# Shaping a minibinder for an NADH:ubiquinone oxidoreductase subunit domain

How do you grip a surface where oily side chains lie among charges of both signs? Burying hydrophobic groups favors binding, but a polar group stripped of water needs a suitable partner. An 82-residue helical minibinder faces this problem on the NADH:ubiquinone oxidoreductase 30kDa subunit domain-containing protein from Candidatus Bipolaricaulota. All structures and outcomes here are computed, and none has been confirmed by experiment.

Target sequence: MTADQVTRALTAAVPGLQPELRPRKVGVRSPVEVPELWVEVPREGLVPAVAALKAEGPLHISVISGRDVGEKIELLYHFAVGYGTPGGEVTVTLRVTVSKADPVLPSICGLLPGAETTEREKIEFLGVSFTGIPSTAHVFLPDDFPGHPWRKDDPETAKLVNRLVEWEGKDA

Starting binder: GEVERVERRFRRMFDRLIRLARERDLSPFQRSFLEKKMEYMIREGRKYAGLSSHLANLFDEFLESVRQIVSDEVYERIMRDV

Modelled complex:
Amino acid sequence: MTADQVTRALTAAVPGLQPELRPRKVGVRSPVEVPELWVEVPREGLVPAVAALKAEGPLHISVISGRDVGEKIELLYHFAVGYGTPGGEVTVTLRVTVSKADPVLPSICGLLPGAETTEREKIEFLGVSFTGIPSTAHVFLPDDFPGHPWRKDDPETAKLVNRLVEWEGKDA
Amino acid sequence: GEVERVERRFRRMFDRLIRLARERDLSPFQRSFLEKKMEYMIREGRKYAGLSSHLANLFDEFLESVRQIVSDEVYERIMRDV
């Protein structure tokens, strides 16, 4: 699997994408450089982009990273295409932003069931809604936690940060 | 029995926390939140680590994971405060 193959698949599936190749160091004690594709994807292009990646080879999602960037929430979908094949794996990061006023994305669980937990975390921590997600139950925070602690403008977060660390998850 | 239930509870909580803490693109705000939770979980885990060798091993694995994730300065601060 090469970065050029993945770039062609992405741009064919979602015209207008401009994937950028970035080197990434992987490993702690003996780091190696691996190719990483970085691409900005509009909300409506997310599912077609993930489907295109899945069609190229074995697809693994490691995490969806999310953060409050002011008026928007930024989501970084970290994939490995061709995972489990030495020297054939390509790391791909899809960057998607949504407004805090309309924080809605399609779930990718229909393509990758393994994404559910990391999507649920972004619901509970950031208040993102994923259309079609199988479950919205909290993964980490208590079920009755009032608010989204990774939003910088959430008044509950400002009042409860130290209390959050002392809450236990409920049984089951 | 009861020891196995305690072990499963701590394993779930440790695994979930470590998974979040290894996220690639954590902001300083998010790191501080997770570091405070790590400190709490270390304090709680110490109370139970003596119940069995399985719990002691689980707690040692958790401590090693925290050490790998945070800087040496942060780790020493956490361990000093617990």
């Amino acid at each position: 699997m090469t970065a050029d193959q993945v770039t062609r698949a992405l741009t064919a599936a979602v015209p207008g994408l401009q994937p950028e190749l970035r080197p990434r160091k992987v490993g702690v004690r003996s780091p190696v450089e691996v190719p990483e594709l970085w691409v900005e994807v509009p909300r409506e292009g997310l599912v077609p982009a993930v489907a295109a990646l899945k069609a190229e080879g074995p697809l693994h999602i490691s995490v969806i990273s999310g953060r409050d960037v002011g008026e928007k929430i930024e989501l970084l979908y970290h994939f490995a295409v061709g995972y489990g094949t030495p020297g054939g794996e390509v790391t791909v990061t899809l960057r998607v932003t949504v407004s805090k006023a309309d924080p809605v994305l399609p779930s990718i669980c229909g393509l990758l069931p393994g994404a559910e937990t990391t999507e649920r975390e972004k619901i509970e921590f950031l208040g993102v809604s994923f259309t079609g997600i199988p479950s919205t139950a909290h993964v980490f925070l208590p079920d009755d936690f009032p608010g989204h602690p990774w939003r910088k403008d959430d008044p509950e977060t400002a009042k409860l940060v130290n209390r959050l660390v002392e809450w236990e998850g409920k049984d089951a | 029995g009861e020891v196995e239930r305690v072990e499963r509870r701590f394993r779930r909580m440790f695994d979930r926390l470590i998974r979040l803490a290894r996220e690639r693109d954590l902001s300083p705000f998010q790191r501080s939140f997770l570091e405070k939770k790590m400190e709490y979980m270390i304090r709680e885990g110490r109370k139970y680590a003596g119940l069995s060798s399985h719990l002691a091993n689980l707690f040692d694995e958790f401590l090693e994971s925290v050490r790998q994730i945070v800087s040496d300065e942060v780790y020493e601060r956490i361990m000093r405060d617990v």

Each round makes one or more swaps in the baseline, the best binder so far, and is judged against it.

## Round 1: E23R

Binder loop residue E23 touches target V63 and forms a salt bridge with target K122, close to the target's like-charged E121. How does arginine here change affinity?

Prediction: It probably lowers it sharply. No reliable pose emerges, though reversing the charge plausibly turns attraction to K122 into repulsion. The swap is dropped.

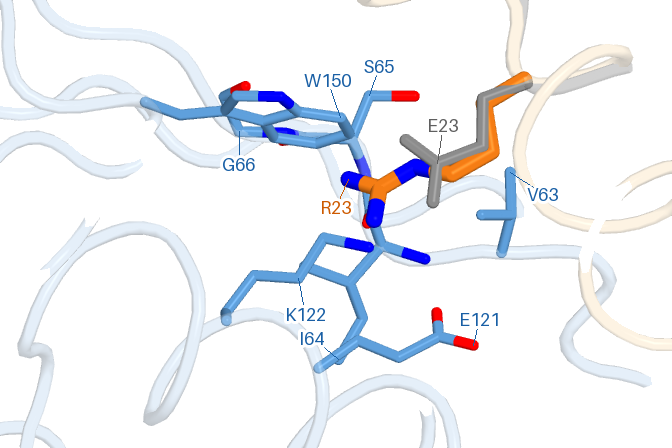
E23R overlaid on the earlier pose, with the old side chain gray, the new one orange, and target residues including V63, E121 and K122 blue. These views use one predicted model apiece and draw its polar contacts as dashes; the text follows the consensus of the predictions, so the two can differ.

## Round 2: D25P

In the same loop, D25 rests against target L76 and hydrogen-bonds to target H78. What does proline mean for target engagement?

Prediction: Probably much weaker engagement, so D25 stays. The binder's placement becomes uncertain. Proline cannot supply that side-chain hydrogen bond and may distort the loop.

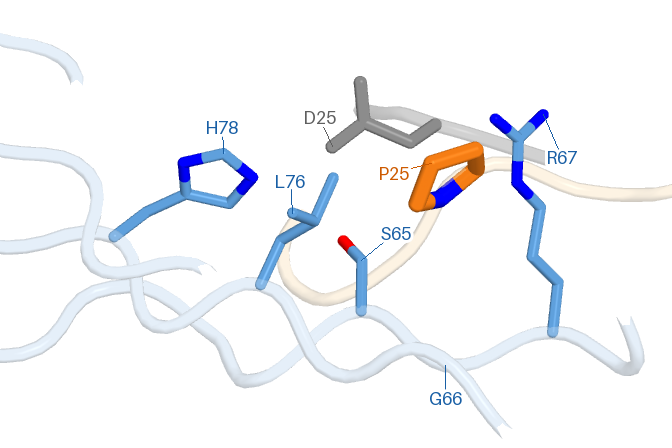
D25P overlaid on the earlier pose, with target L76 and H78.

## Round 3: R19K

R19, in the binder's first helix, forms a salt bridge with target E121. Will the target be bound less tightly with lysine here?

Prediction: Yes, probably far less tightly, and the swap is discarded. There is no dependable pose to inspect. Lysine keeps the charge, so arginine's reach or branched hydrogen-bonding tip may matter.

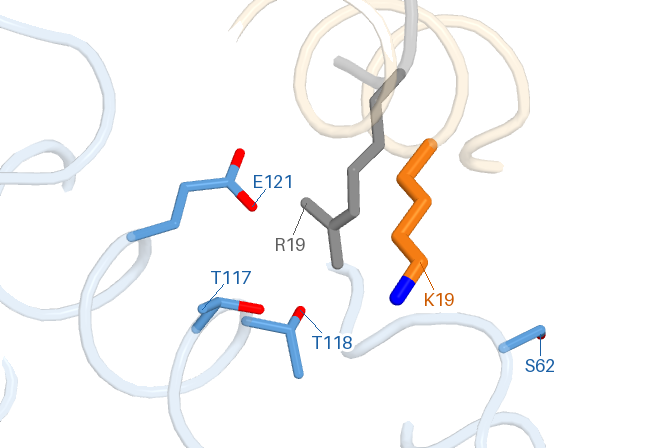
R19K with target T117, T118 and E121.

## Round 4: D25Q

Glutamine replaces binder D25, the loop's contact with target L76 and H78. What would you expect this to do to binding strength, if anything?

Prediction: Probably weaken it greatly, so the baseline stands. No convincing complex forms. Glutamine can hydrogen-bond, which suggests that aspartate's short length or negative charge counts.

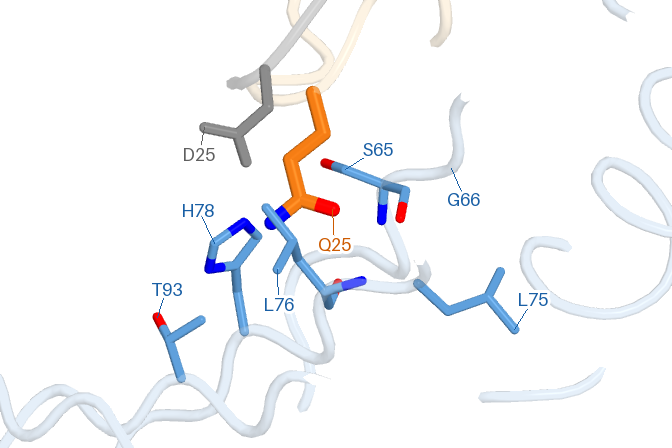
D25Q overlaid on the earlier pose, with target S65, L76 and H78.

## Round 5: R24P

Binder loop residue R24 pairs with target E36 and hydrogen-bonds to target H78, while pressing against the target's own positive R24. How would you summarize the effect of proline?

Prediction: Reduced binding is expected, and the swap is set aside. The pose is uncertain. In this baseline, losing the polar contacts may outweigh relief from repulsion.

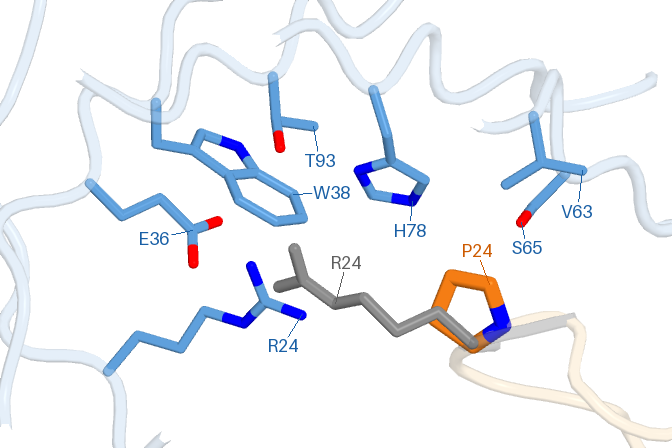
R24P overlaid on the earlier pose, with target R24, E36 and H78.

## Round 6: R19A

Alanine trims binder R19, the first-helix partner of target E121, to a methyl group. How does affinity change?

Prediction: It probably falls steeply, so R19 stays. Again no trustworthy pose appears. Together with the lysine result, this points to arginine's particular way of pairing with E121.

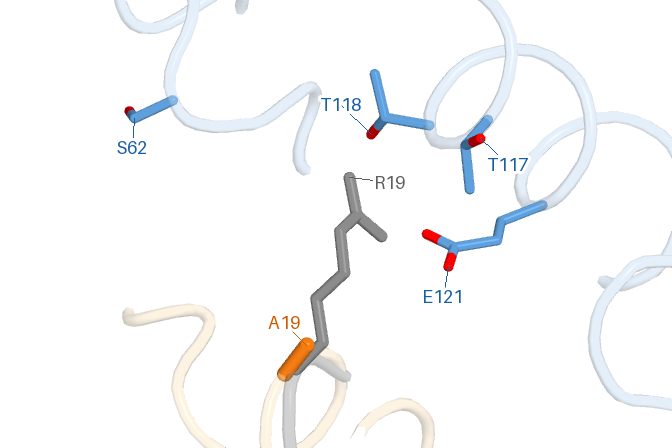
R19A overlaid on the earlier pose, with target T118 and E121.

## Round 7: S27D

Binder loop residue S27 has no consistent target contact. What consequence do you predict for engagement if it becomes aspartate?

Prediction: Probably much stronger engagement, and S27D enters the baseline. D27 forms a salt bridge with target K152. Binder F29 now also touches that lysine, and the backbone of binder D25 hydrogen-bonds to target R67. The added charge pair likely anchors the whole loop.

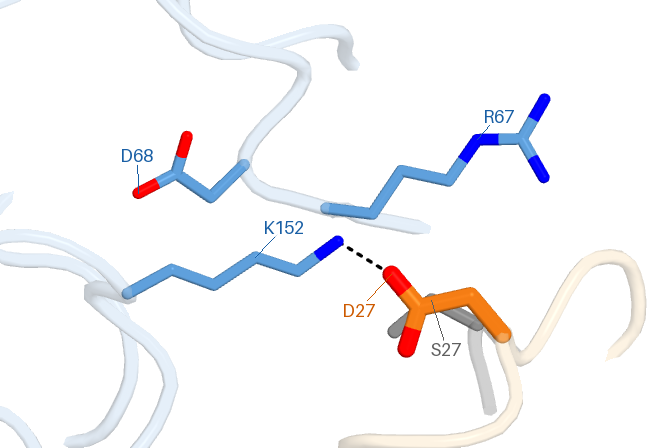
S27D with target R67, D68 and K152.

## Round 8: R24P and K37S

Proline replaces binder R24, which contacts target R24, E36 and H78. Serine replaces second-helix K37, which touches target F140 and L164 and pairs with target E168. Will the target be bound less tightly?

Prediction: No, probably more tightly, and both swaps carry forward. P24 nestles against target V63 and H78, while S37 only grazes target V161 and L164. Binder V6, R8 and R9 gain contacts with target W167, D171 and E166, respectively, though some packing elsewhere is lost.

Neither swap can be credited alone. Proline's different fate in round 5 may reflect the absence of D27 or S37.

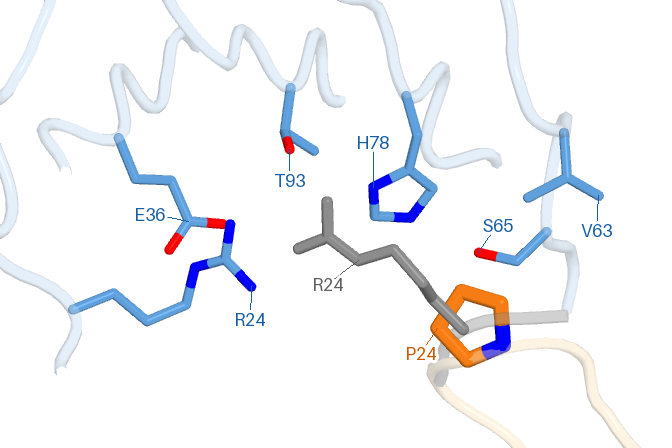
R24P with target R24, E36, V63 and H78.

## Round 9: R67Y

Binder R67, in the third helix, makes no lasting target contact. What, if anything, would you expect tyrosine to do to binding?

Prediction: Probably next to nothing, so it is not adopted. Y67 lies against target R29 and hydrogen-bonds to it through the binder backbone, perhaps too peripherally to matter.

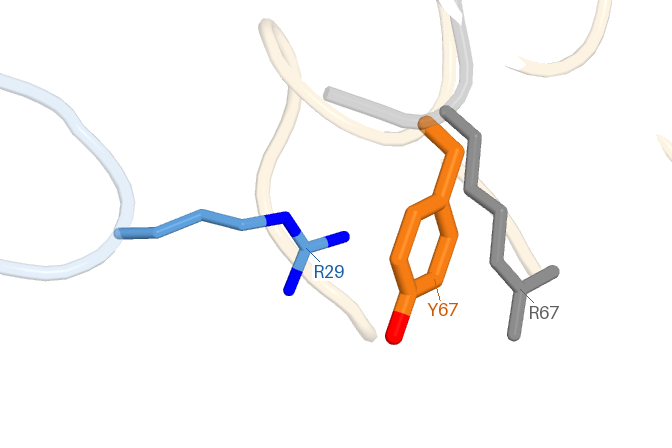
R67Y with target R29.

## Round 10: M13N and E23R

Asparagine replaces first-helix M13, which touches target F140, L164 and V165. Arginine replaces binder E23, the loop's partner for target K122. How would you sum up this variant's binding?

Prediction: Probably reduced, and neither swap is kept. N13 touches target V165 and hydrogen-bonds to the backbone of target E166. R23 pairs with target E121 but sits near positive K122, and binder R19 loses its bridge to E121. Competition between the arginines could explain the decline, although this round cannot separate the swaps.

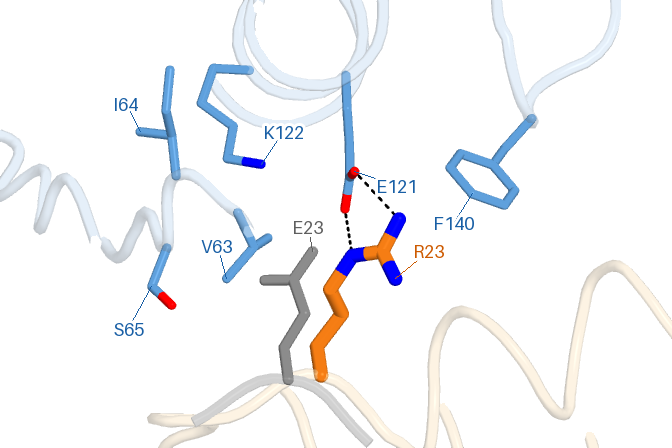
E23R with target V63, E121 and K122.

## Round 11: F29Y

F29, in the binder's second helix, sits among target W150, R151, K152, P155 and A158. How does tyrosine change affinity?

Prediction: It probably leaves it about unchanged, so F29 stays. Y29 retains much of the packing and hydrogen-bonds to the backbone of target R151. That bond may merely repay the cost of taking the hydroxyl out of water.

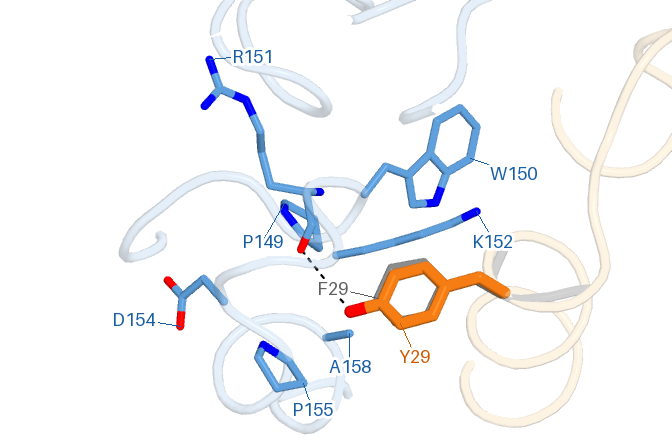
F29Y with target W150, R151, K152 and A158.

## Round 12: S71P

Binder S71 lies in a loop with no regular target partner. What do you predict for engagement with proline there?

Prediction: Probably no real change, and the baseline holds. P71 just brushes target R29, likely too lightly to contribute.

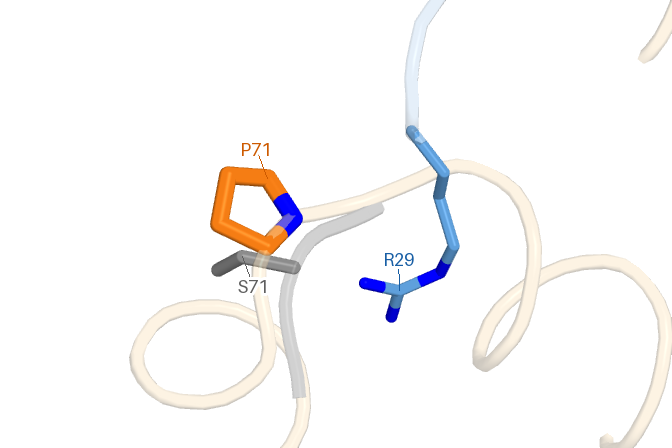
S71P with target R29.

## Round 13: M13N

This time the only swap is asparagine for binder M13, which contacts target F140, L164 and V165. Will the target be held less tightly?

Prediction: No, probably about as tightly, and M13 is retained. N13 only skims the target, but binder L17, L20 and L34 regain packing that may compensate. This implicates E23R in the predicted loss of round 10.

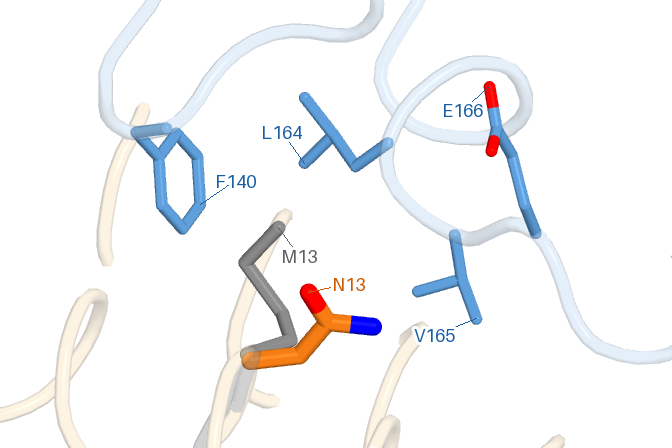
M13N with target F140, L164, V165 and E166.

## Round 14: E44F

E44, in the binder's second helix, leans on target W167. What would you expect phenylalanine to do to binding strength?

Prediction: Probably weaken it, so E44 stays. F44 finds no stable contact, and binder V6, R8 and R9 lose contacts with target W167, D171 and G169, respectively. Despite packing gains elsewhere, the bulky ring may unsettle this target loop.

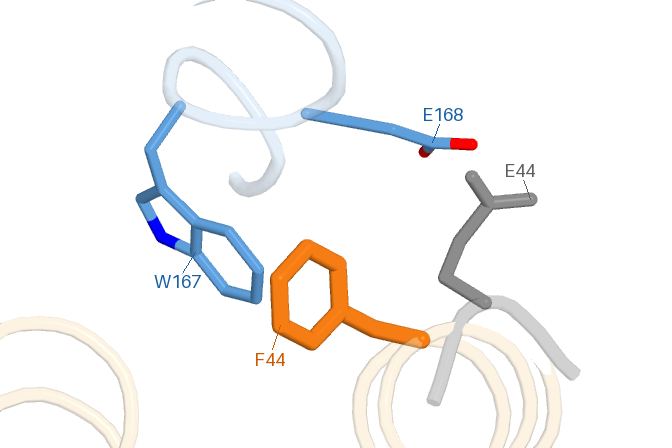
E44F with target W167 and E168.

## Round 15: M13N and Y48R

Asparagine replaces binder M13 beside target F140, L164 and V165, while arginine replaces second-helix Y48, which touches target W167. What is the net consequence for binding?

Prediction: Essentially unaltered binding is expected, and neither swap is adopted. N13 still touches V165, while R48 keeps the W167 contact and forms a salt bridge with target E168. An exposed charge pair may add little.

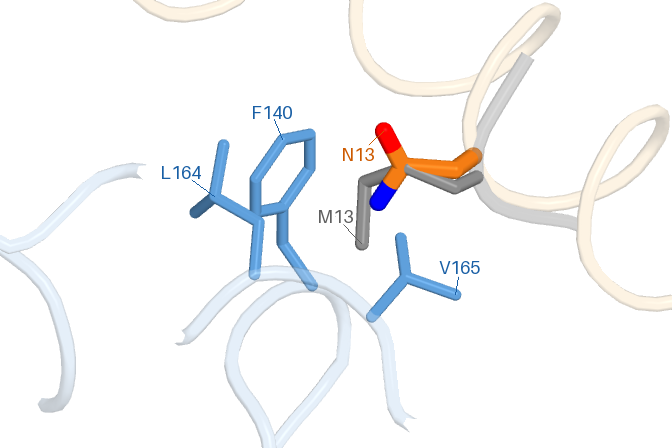
M13N with target F140, L164 and V165.

## The resulting design: R24P, S27D and K37S

The best design overall comes from round 8. Its interface is confidently modelled, and it is predicted to bind far better than the start.

Final binder: GEVERVERRFRRMFDRLIRLAREPDLDPFQRSFLEKSMEYMIREGRKYAGLSSHLANLFDEFLESVRQIVSDEVYERIMRDV

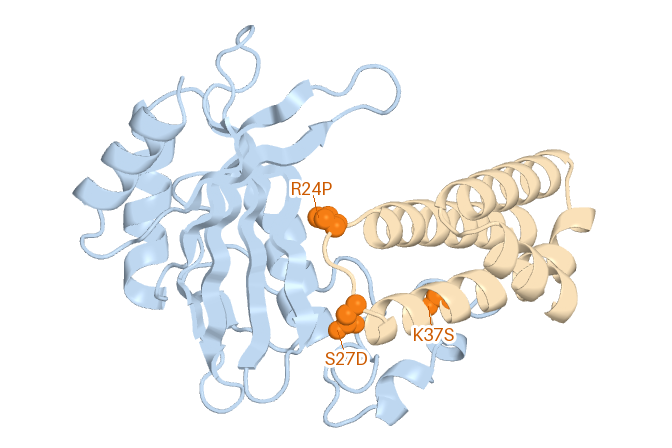
The final complex, with the target pale blue, the binder pale orange, and the side chains changed by R24P, S27D and K37S as orange spheres.

## What this target wants

The predictions favor an acidic binder loop: E23 facing target K122, D25 bonding to target S65 and H78, and D27, the clearest single gain, pairing with target K152. They also favor arginine at binder position 19, opposite target E121. Proline at 24 is supported only in the company of D27 and S37.

In the modelled complex, hydrophobic binder residues L20, F29 and F33 together cover target F125, F140 and W150. Of these, only F29 is varied, and it tolerates tyrosine. Binder R8 and R9 pair with target D171, while binder V6, F10, Y40, M41, E44 and Y48 surround target W167.

The predictions argue against reversing the charge at binder position 23, shortening R19, replacing D25 with proline or glutamine, or putting phenylalanine at 44. The swaps tried at 13, 48, 67 and 71 bring no predicted benefit, so judge each new contact by what happens across the whole interface.